Q: The target is a DUF985 domain-containing protein from Gammaproteobacteria.

Target sequence: MFQLTAQGAADCLLTAVIAGAVAVTPTPAKAREDAATAPTAEQVVEQLGLEAHIEGGFFKRTYAADRHPTVATAQGERLLMSSIFYLLTGQSPVGHFHRNRSDIVHYFHLGDPVTYYLLQPDGSLRTVVMGGDLMAGQQLQLTVPGGVWKASRLLEGPHGYGLISEAVSPGFDYADMMLAERRDLQAQYPEHRDLIRELTRARDSVGGTHAQ

Starting minibinder: RRRDDDDDDDDDDEEEDLEELYKFFKNMYAKSKNDEEFLKKFNQMLHLFTDDEIKYLRKRLERLMRRRRR

Folding the sequences together gives this model.
Amino acid sequence: MFQLTAQGAADCLLTAVIAGAVAVTPTPAKAREDAATAPTAEQVVEQLGLEAHIEGGFFKRTYAADRHPTVATAQGERLLMSSIFYLLTGQSPVGHFHRNRSDIVHYFHLGDPVTYYLLQPDGSLRTVVMGGDLMAGQQLQLTVPGGVWKASRLLEGPHGYGLISEAVSPGFDYADMMLAERRDLQAQYPEHRDLIRELTRARDSVGGTHAQ
Amino acid sequence: RRRDDDDDDDDDDEEEDLEELYKFFKNMYAKSKNDEEFLKKFNQMLHLFTDDEIKYLRKRLERLMRRRRR
Repeated sequence: MFQLTAQGAADCLLTAVIAGAVAVTPTPAKAREDAATAPTAEQVVEQLGLEAHIEGGFFKRTYAADRHPTVATAQGERLLMSSIFYLLTGQSPVGHFHRNRSDIVHYFHLGDPVTYYLLQPDGSLRTVVMGGDLMAGQQLQLTVPGGVWKASRLLEGPHGYGLISEAVSPGFDYADMMLAERRDLQAQYPEHRDLIRELTRARDSVGGTHAQ
Repeated sequence: RRRDDDDDDDDDDEEEDLEELYKFFKNMYAKSKNDEEFLKKFNQMLHLFTDDEIKYLRKRLERLMRRRRR
């Protein structure tokens, strides 16, 4: 008689343990709620203390490896590494083509995906989408070697921003950075002229050169 | 060459880009302790810009710096 009751009690305990494990599984409604409660671009800028960057977007230096000896480079002494936050927004959605002598590793954090455009030394274009959708093949990390031209663009999405970190080695210095001049870059990469026009400032087309 | 060609959409893009460039240095200037600290940073970055951009920035920033010294 009592065996059925004991079996039922054991089933209840087993069911409670299984139900507890299932209860920790997030639901689709929870995932949508988390996206809907994400901070705004303005809140991200304020909370992280971000500032406008010369290439476009916003940044803040987060680490400088000043507890280690510097390294010598052809352009002077540098820290071993530094890092930043980097943010693209709807109002500033383009990191314009630039080149650094240092290697840079990019880390996607949150927000909408960011497309990276890399102009390779062999003349080819490499395109990488950074983002959190691993099943769609988006990348969480991207390494750009020194000397590669790099630009980025925010993909449209529900957040209206994309947040990245960059680790830079040797540590960042403006002396190591070059901003693309549109005509020069188009001459080097003639198959990508339209993309380059979109991802460079109108520096070489200022007033149509007002060819007076 | 006609003047009408010189008034095309390119002027708007150029002015937007130059204004963004000026805004970057205006913010840097506002955060600098004094003109000497700002100019040291600005001069270290000149290789990033064309001669025309440098000429534009010097003109705008000189006006800004005069106002603060007033």

A: All structures and binding changes here are computed predictions, not measurements.

Q: Quick check on the binder substitutions D17E and F49Y: gain, loss, or wash?

A: A predicted loss. In the parent, the best design so far, D17 in helix 1 rests against target R201 and hydrogen bonds to the backbone of A202. F49, in a loop, only grazes target I54, L179 and R203. Both replacements are larger and may fit poorly, but the variant has no reliable placement to show which matters.

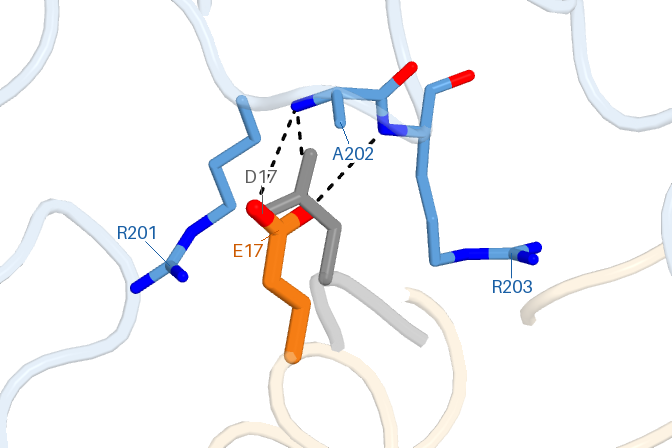
D17E near target R201, A202 and R203, with the old side chain gray, the new one orange and target residues blue. Each close-up shows one of several predicted models, with close polar atoms joined by dashes; only those that persist from model to model count as bonds in the text.

Q: Can I make R1K and E14K without losing binding?

A: Yes, predicted binding holds about steady, and the parent stays. Neither arginine nor lysine at the binder's N-terminus keeps a target contact. In helix 1, E14 lies against target V206, while K14 lies against D204, so this position seems to tolerate either charge.

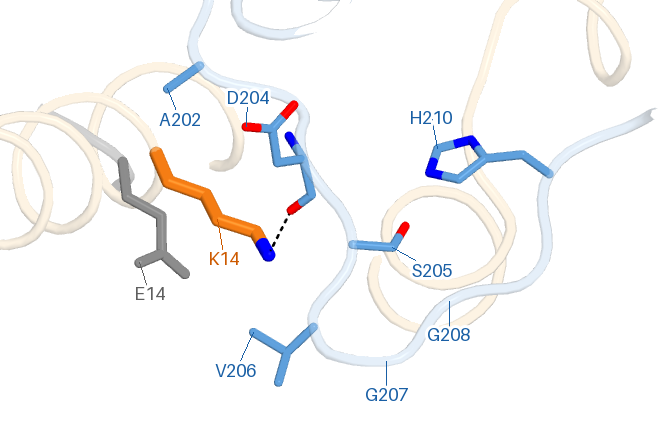
E14K beside target D204, S205 and V206.

Q: Is binding better after F24V and T50V, or not?

A: No, it is predicted to be worse, with no dependable bound structure. F24 in helix 1 covers target H53 and I54, and loop residue T50 brushes target E181 and R203. Valine offers less surface at 24 and removes a hydroxyl at 50; either could contribute.

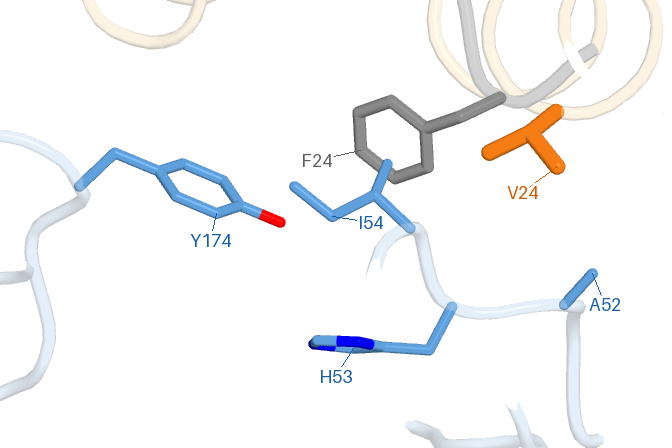
F24V with target A52, H53, I54 and Y174.

Q: Do M45Q and F49L together weaken or strengthen binding?

A: They weaken it in the prediction. M45 in helix 2 leans on target Y174, and F49 lightly touches the target's I54 and L179 area. The pair reduces hydrophobic surface, but the variant's placement is too uncertain to explain the loss or judge either substitution alone.

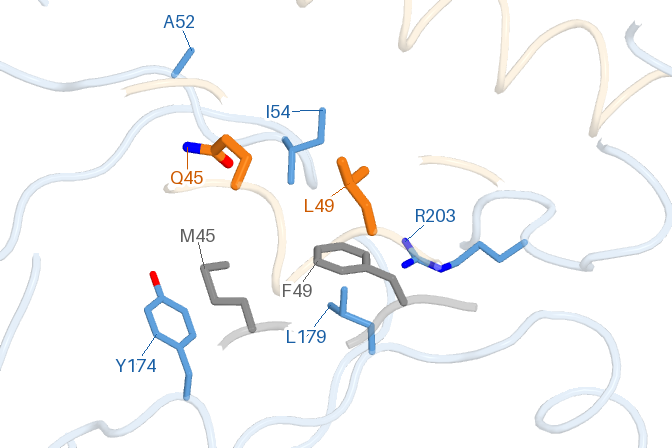
M45Q and F49L near target I54, Y174 and L179.

Q: E14I with D17N: gain, loss, or wash?

A: A predicted gain, and this variant becomes the parent. The binder shifts, and I14 lies along target A202 through S205, where E14 met only V206. N17 keeps the aspartate's contacts and adds a hydrogen bond to target R201. Broader packing and the extra bond plausibly secure helix 1 against this loop, though their shares cannot be separated.

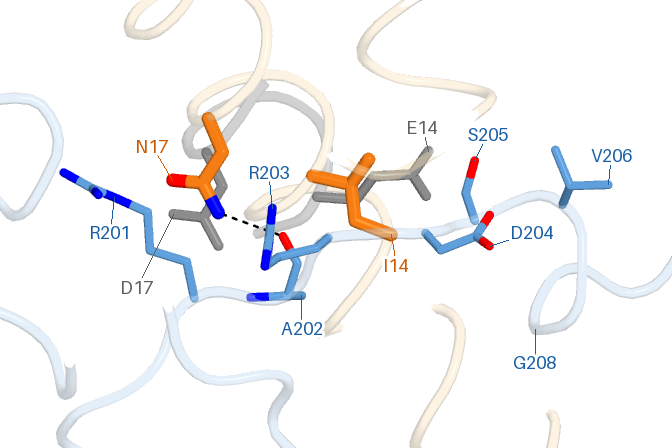
E14I and D17N along target R201 through V206.

Q: Can I add N27K and K31R without giving up binding?

A: Yes, binding is expected to stay about level, so neither is kept. Both sit in helix 1, where position 27 makes no lasting contact before or after. R31 forms a salt bridge with target E51, which K31 only skims in this parent. Exposed salt bridges compete with water, which may be why it adds so little.

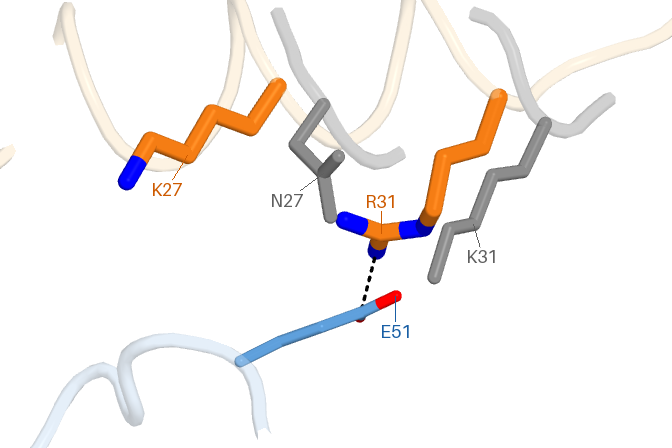
N27K and K31R with target E51.

Q: Is binding better after E20T and L48K?

A: No, it is predicted to be much worse, and the binder has no trustworthy position. E20T removes helix 1's salt bridge to target R201. L48 in helix 2 nestles against target Y174, M177, M178 and L179, with a backbone hydrogen bond to R203. A charged lysine probably suits that hydrophobic patch badly, although both changes could hurt.

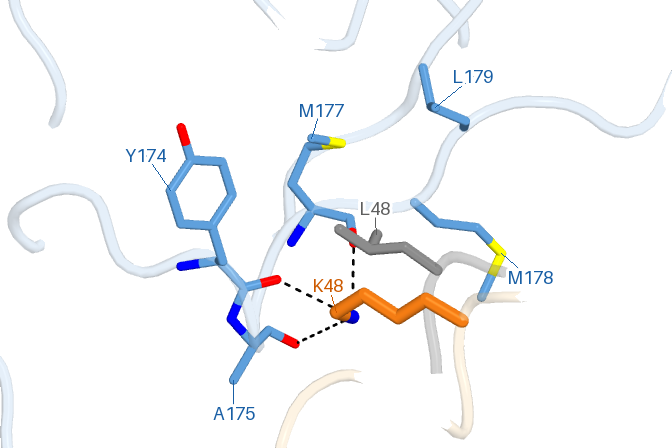
L48K among target Y174, M177, M178 and L179.

Q: Do D7T and D10R weaken or strengthen binding?

A: Neither; the prediction hardly moves, and the parent stays. Early in helix 1, T7 drops the aspartate's hydrogen bond to target H210. D10 has salt bridges to target R182 and R197, whereas R10 sits near the like-charged R183. The binder shifts, also losing the bond from N17 to target A202 and the bridge from E20 to target R201. These contacts don't explain the steady result.

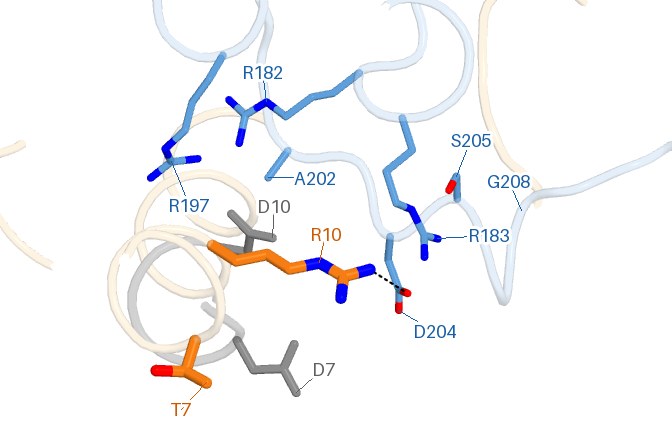
D7T and D10R with target R182, R183 and R197.

Q: N17I plus M45I: gain, loss, or wash?

A: A large predicted loss, with no reliable docking arrangement. Isoleucine's side chain cannot make N17's hydrogen bonds to target R201 and A202, which is a plausible cause. It also replaces the flexible M45 with a branched side chain beside target Y174, so the blame remains uncertain.

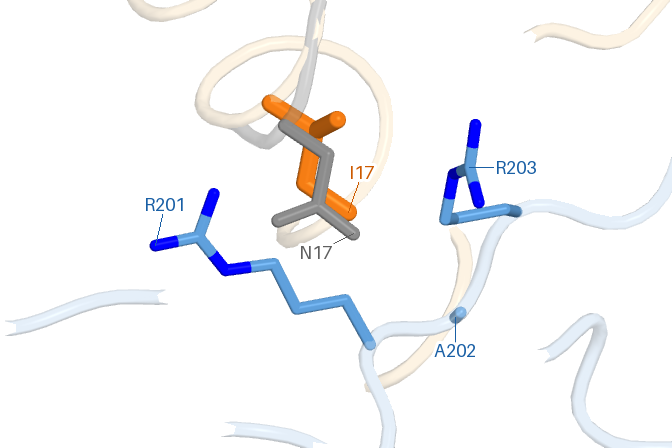
N17I beside target R201, A202 and R203.

Q: Can I make L21I and F24M without losing binding?

A: Yes, predicted binding is about the same, and the parent is retained. In helix 1, L21's faint contact with target I54 disappears. M24 still meets I54 but gives up the phenylalanine's contact with target H53. An aromatic ring therefore seems dispensable at 24.

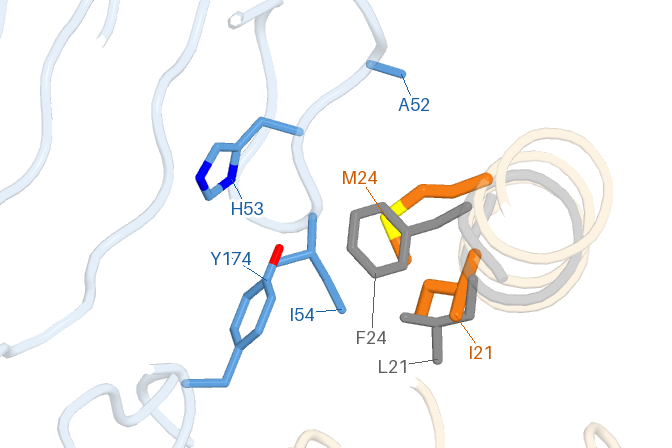
L21I and F24M near target H53 and I54.

Q: Is binding better after I14W and L48I, or not?

A: Not better; it is essentially unchanged in the prediction, so neither carries forward. W14 covers the same target stretch as I14, A202 through S205. I48 keeps target Y174, L179 and the backbone bond to R203, but trades M177 and M178 for I54. The binder shifts, and its F49 leaves I54. Both substituted sites seem to accept another hydrophobic shape.

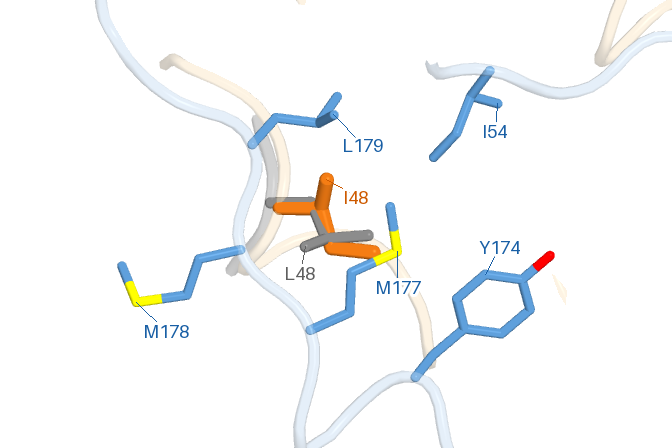
L48I with target I54, Y174, M177, M178 and L179.

Q: Do F24I and D52S weaken or strengthen binding?

A: They strengthen predicted binding greatly, making this the new parent. The binder shifts, and I24 sits against target A52 and I54, where F24 met H53 and I54. In helix 3, D52 lies close to the equally negative target D204, while neutral S52 rests against it. Relieved repulsion and a closer fit at 24 are both plausible contributors.

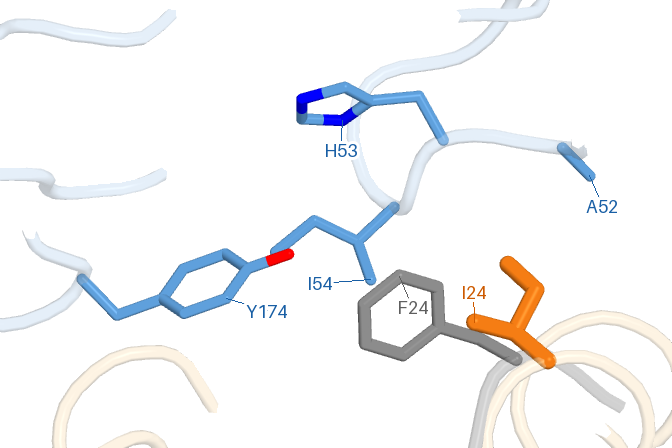
F24I with target A52, H53, I54 and Y174.

Q: M28Q with M45Q: gain, loss, or wash?

A: A predicted gain, and both carry forward. M28 in helix 1 has no regular partner, but Q28's amide hydrogen bonds to the backbone of target A52. Q45 keeps the methionine's contact with target Y174 and loses I54. Binder N27 now also bonds to A52's backbone and F25 reaches I54, while K31's bridge to target E51 and S52's contact with target D204 disappear. The new bonds to the target strand may outweigh those losses. M45Q also appeared in a losing pair, so its own effect is unclear.

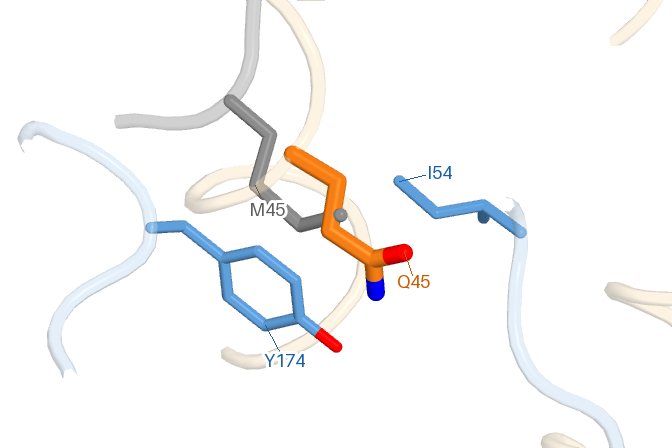
M45Q beside target I54 and Y174.

Q: Can I make F49Y on its own without losing binding?

A: No, predicted binding drops. Y49 keeps this loop position's contact with target I54 and adds L179, while binder D10 gains a salt bridge to target R182. Those additions don't explain a loss. The hydroxyl may be poorly accommodated beside hydrophobic side chains, which would also fit the earlier variant containing F49Y.

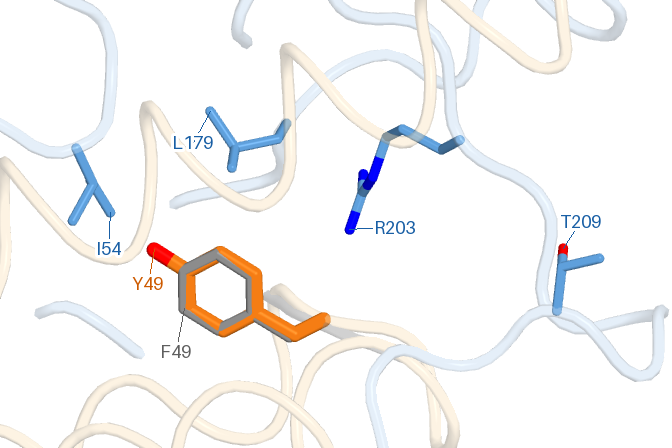
F49Y with target I54, L179, R203 and T209.

Q: Is binding better after I24V and Q28L?

A: No, the prediction is far worse. V24 touches target A52, H53 and I54, just as I24 does in this parent. L28 cannot make glutamine's hydrogen bond to A52 and only grazes target E51, and binder Q44 loses its contact with target Y174. The missing bond is a likely cause, though valine's smaller size may matter too, since both variants with V24 fare poorly.

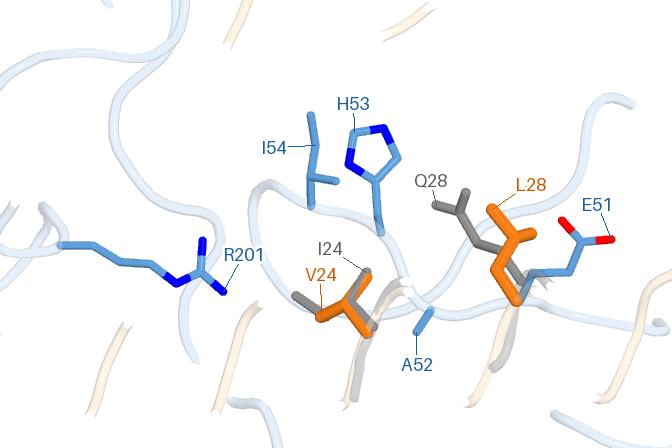
I24V and Q28L along target E51, A52, H53 and I54.

Q: Do E20R and N27R weaken or strengthen binding?

A: They weaken predicted binding sharply, leaving no credible bound structure. E20 only just reaches target R201 in this parent, but arginine would put a like charge beside it. N27 touches target A52 and hydrogen bonds to its backbone, a fit that a long arginine may disrupt. Position 27 accepted lysine earlier, but that was before this bond formed.

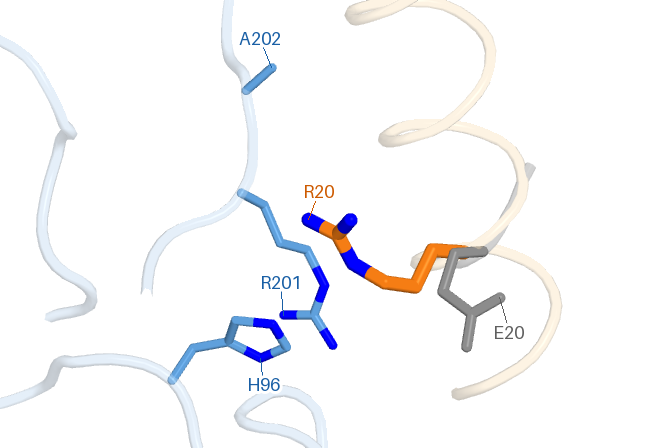
E20R, with the variant laid onto the parent's pose, near target H96, R201 and A202.

Q: F49L by itself: gain, loss, or wash?

A: A predicted gain, and it is kept. L49 lies against target I54 just as F49 does, so the contacts don't reveal why. A smaller nonpolar side chain may simply fit this loop position better. F49L and M45Q lose together on the starting design, yet both are in this variant, suggesting that their effects depend on the surrounding interface.

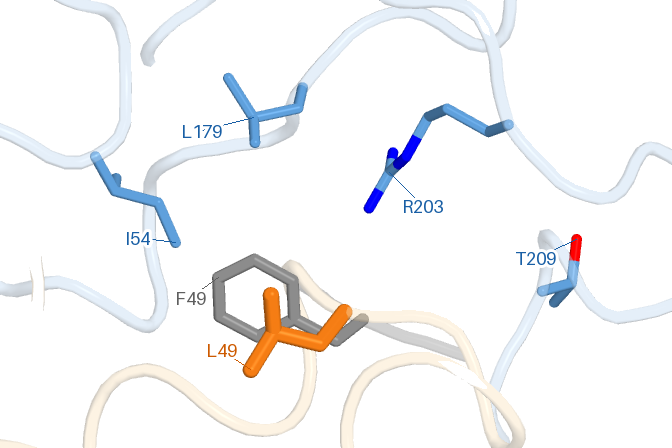
F49L with target I54, L179, R203 and T209.

Q: Which design is best overall?

A: That last variant, carrying E14I, D17N, F24I, M28Q, M45Q, F49L and D52S. It is predicted to bind far better than the start, with a confidently modelled interface.

Final sequence: RRRDDDDDDDDDDIEENLEELYKIFKNQYAKSKNDEEFLKKFNQQLHLLTDSEIKYLRKRLERLMRRRRR

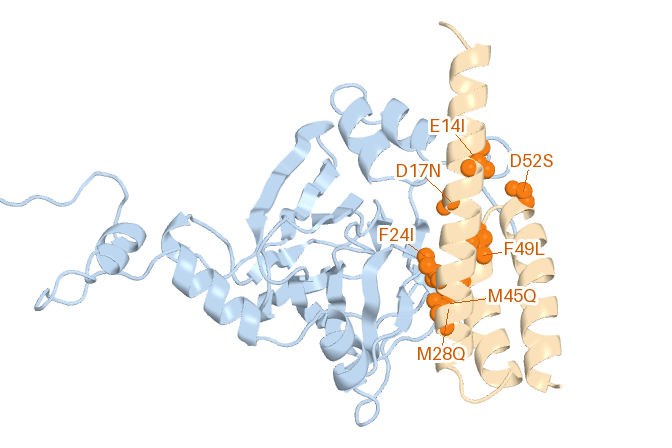
The final complex, with the target pale blue, the binder pale orange and side chains that differ from the start as orange spheres.

Q: What does this target want from a binder?

A: The predictions favor hydrophobic packing bordered by hydrogen bonds to the target's backbone. Binder L48 spans target I54, Y174 and M177 through L179, while I24, F25 and L49 gather around I54. Medium-sized aliphatic side chains suit 24, 48 and 49, and isoleucine or tryptophan at 14 can cover the target loop around A202 and R203.

Amides suit the borders: binder N17 bonds to target R201 and A202, and N27 and Q28 to the backbone of A52. Binder H47 bonds to the backbone of target Y174 and M177, and E53 pairs with target R203, though neither position is varied. The predictions also favor keeping E20 opposite target R201 and a neutral residue at binder position 52, near target D204.

The clearest thing to avoid is tyrosine at 49, which lowers predicted binding on its own. Lysine at 48, arginine at 20 or 27, valine at 24, and hydrophobic replacements for the amides at 17 and 28 also look unfavorable, though that evidence comes only from paired substitutions.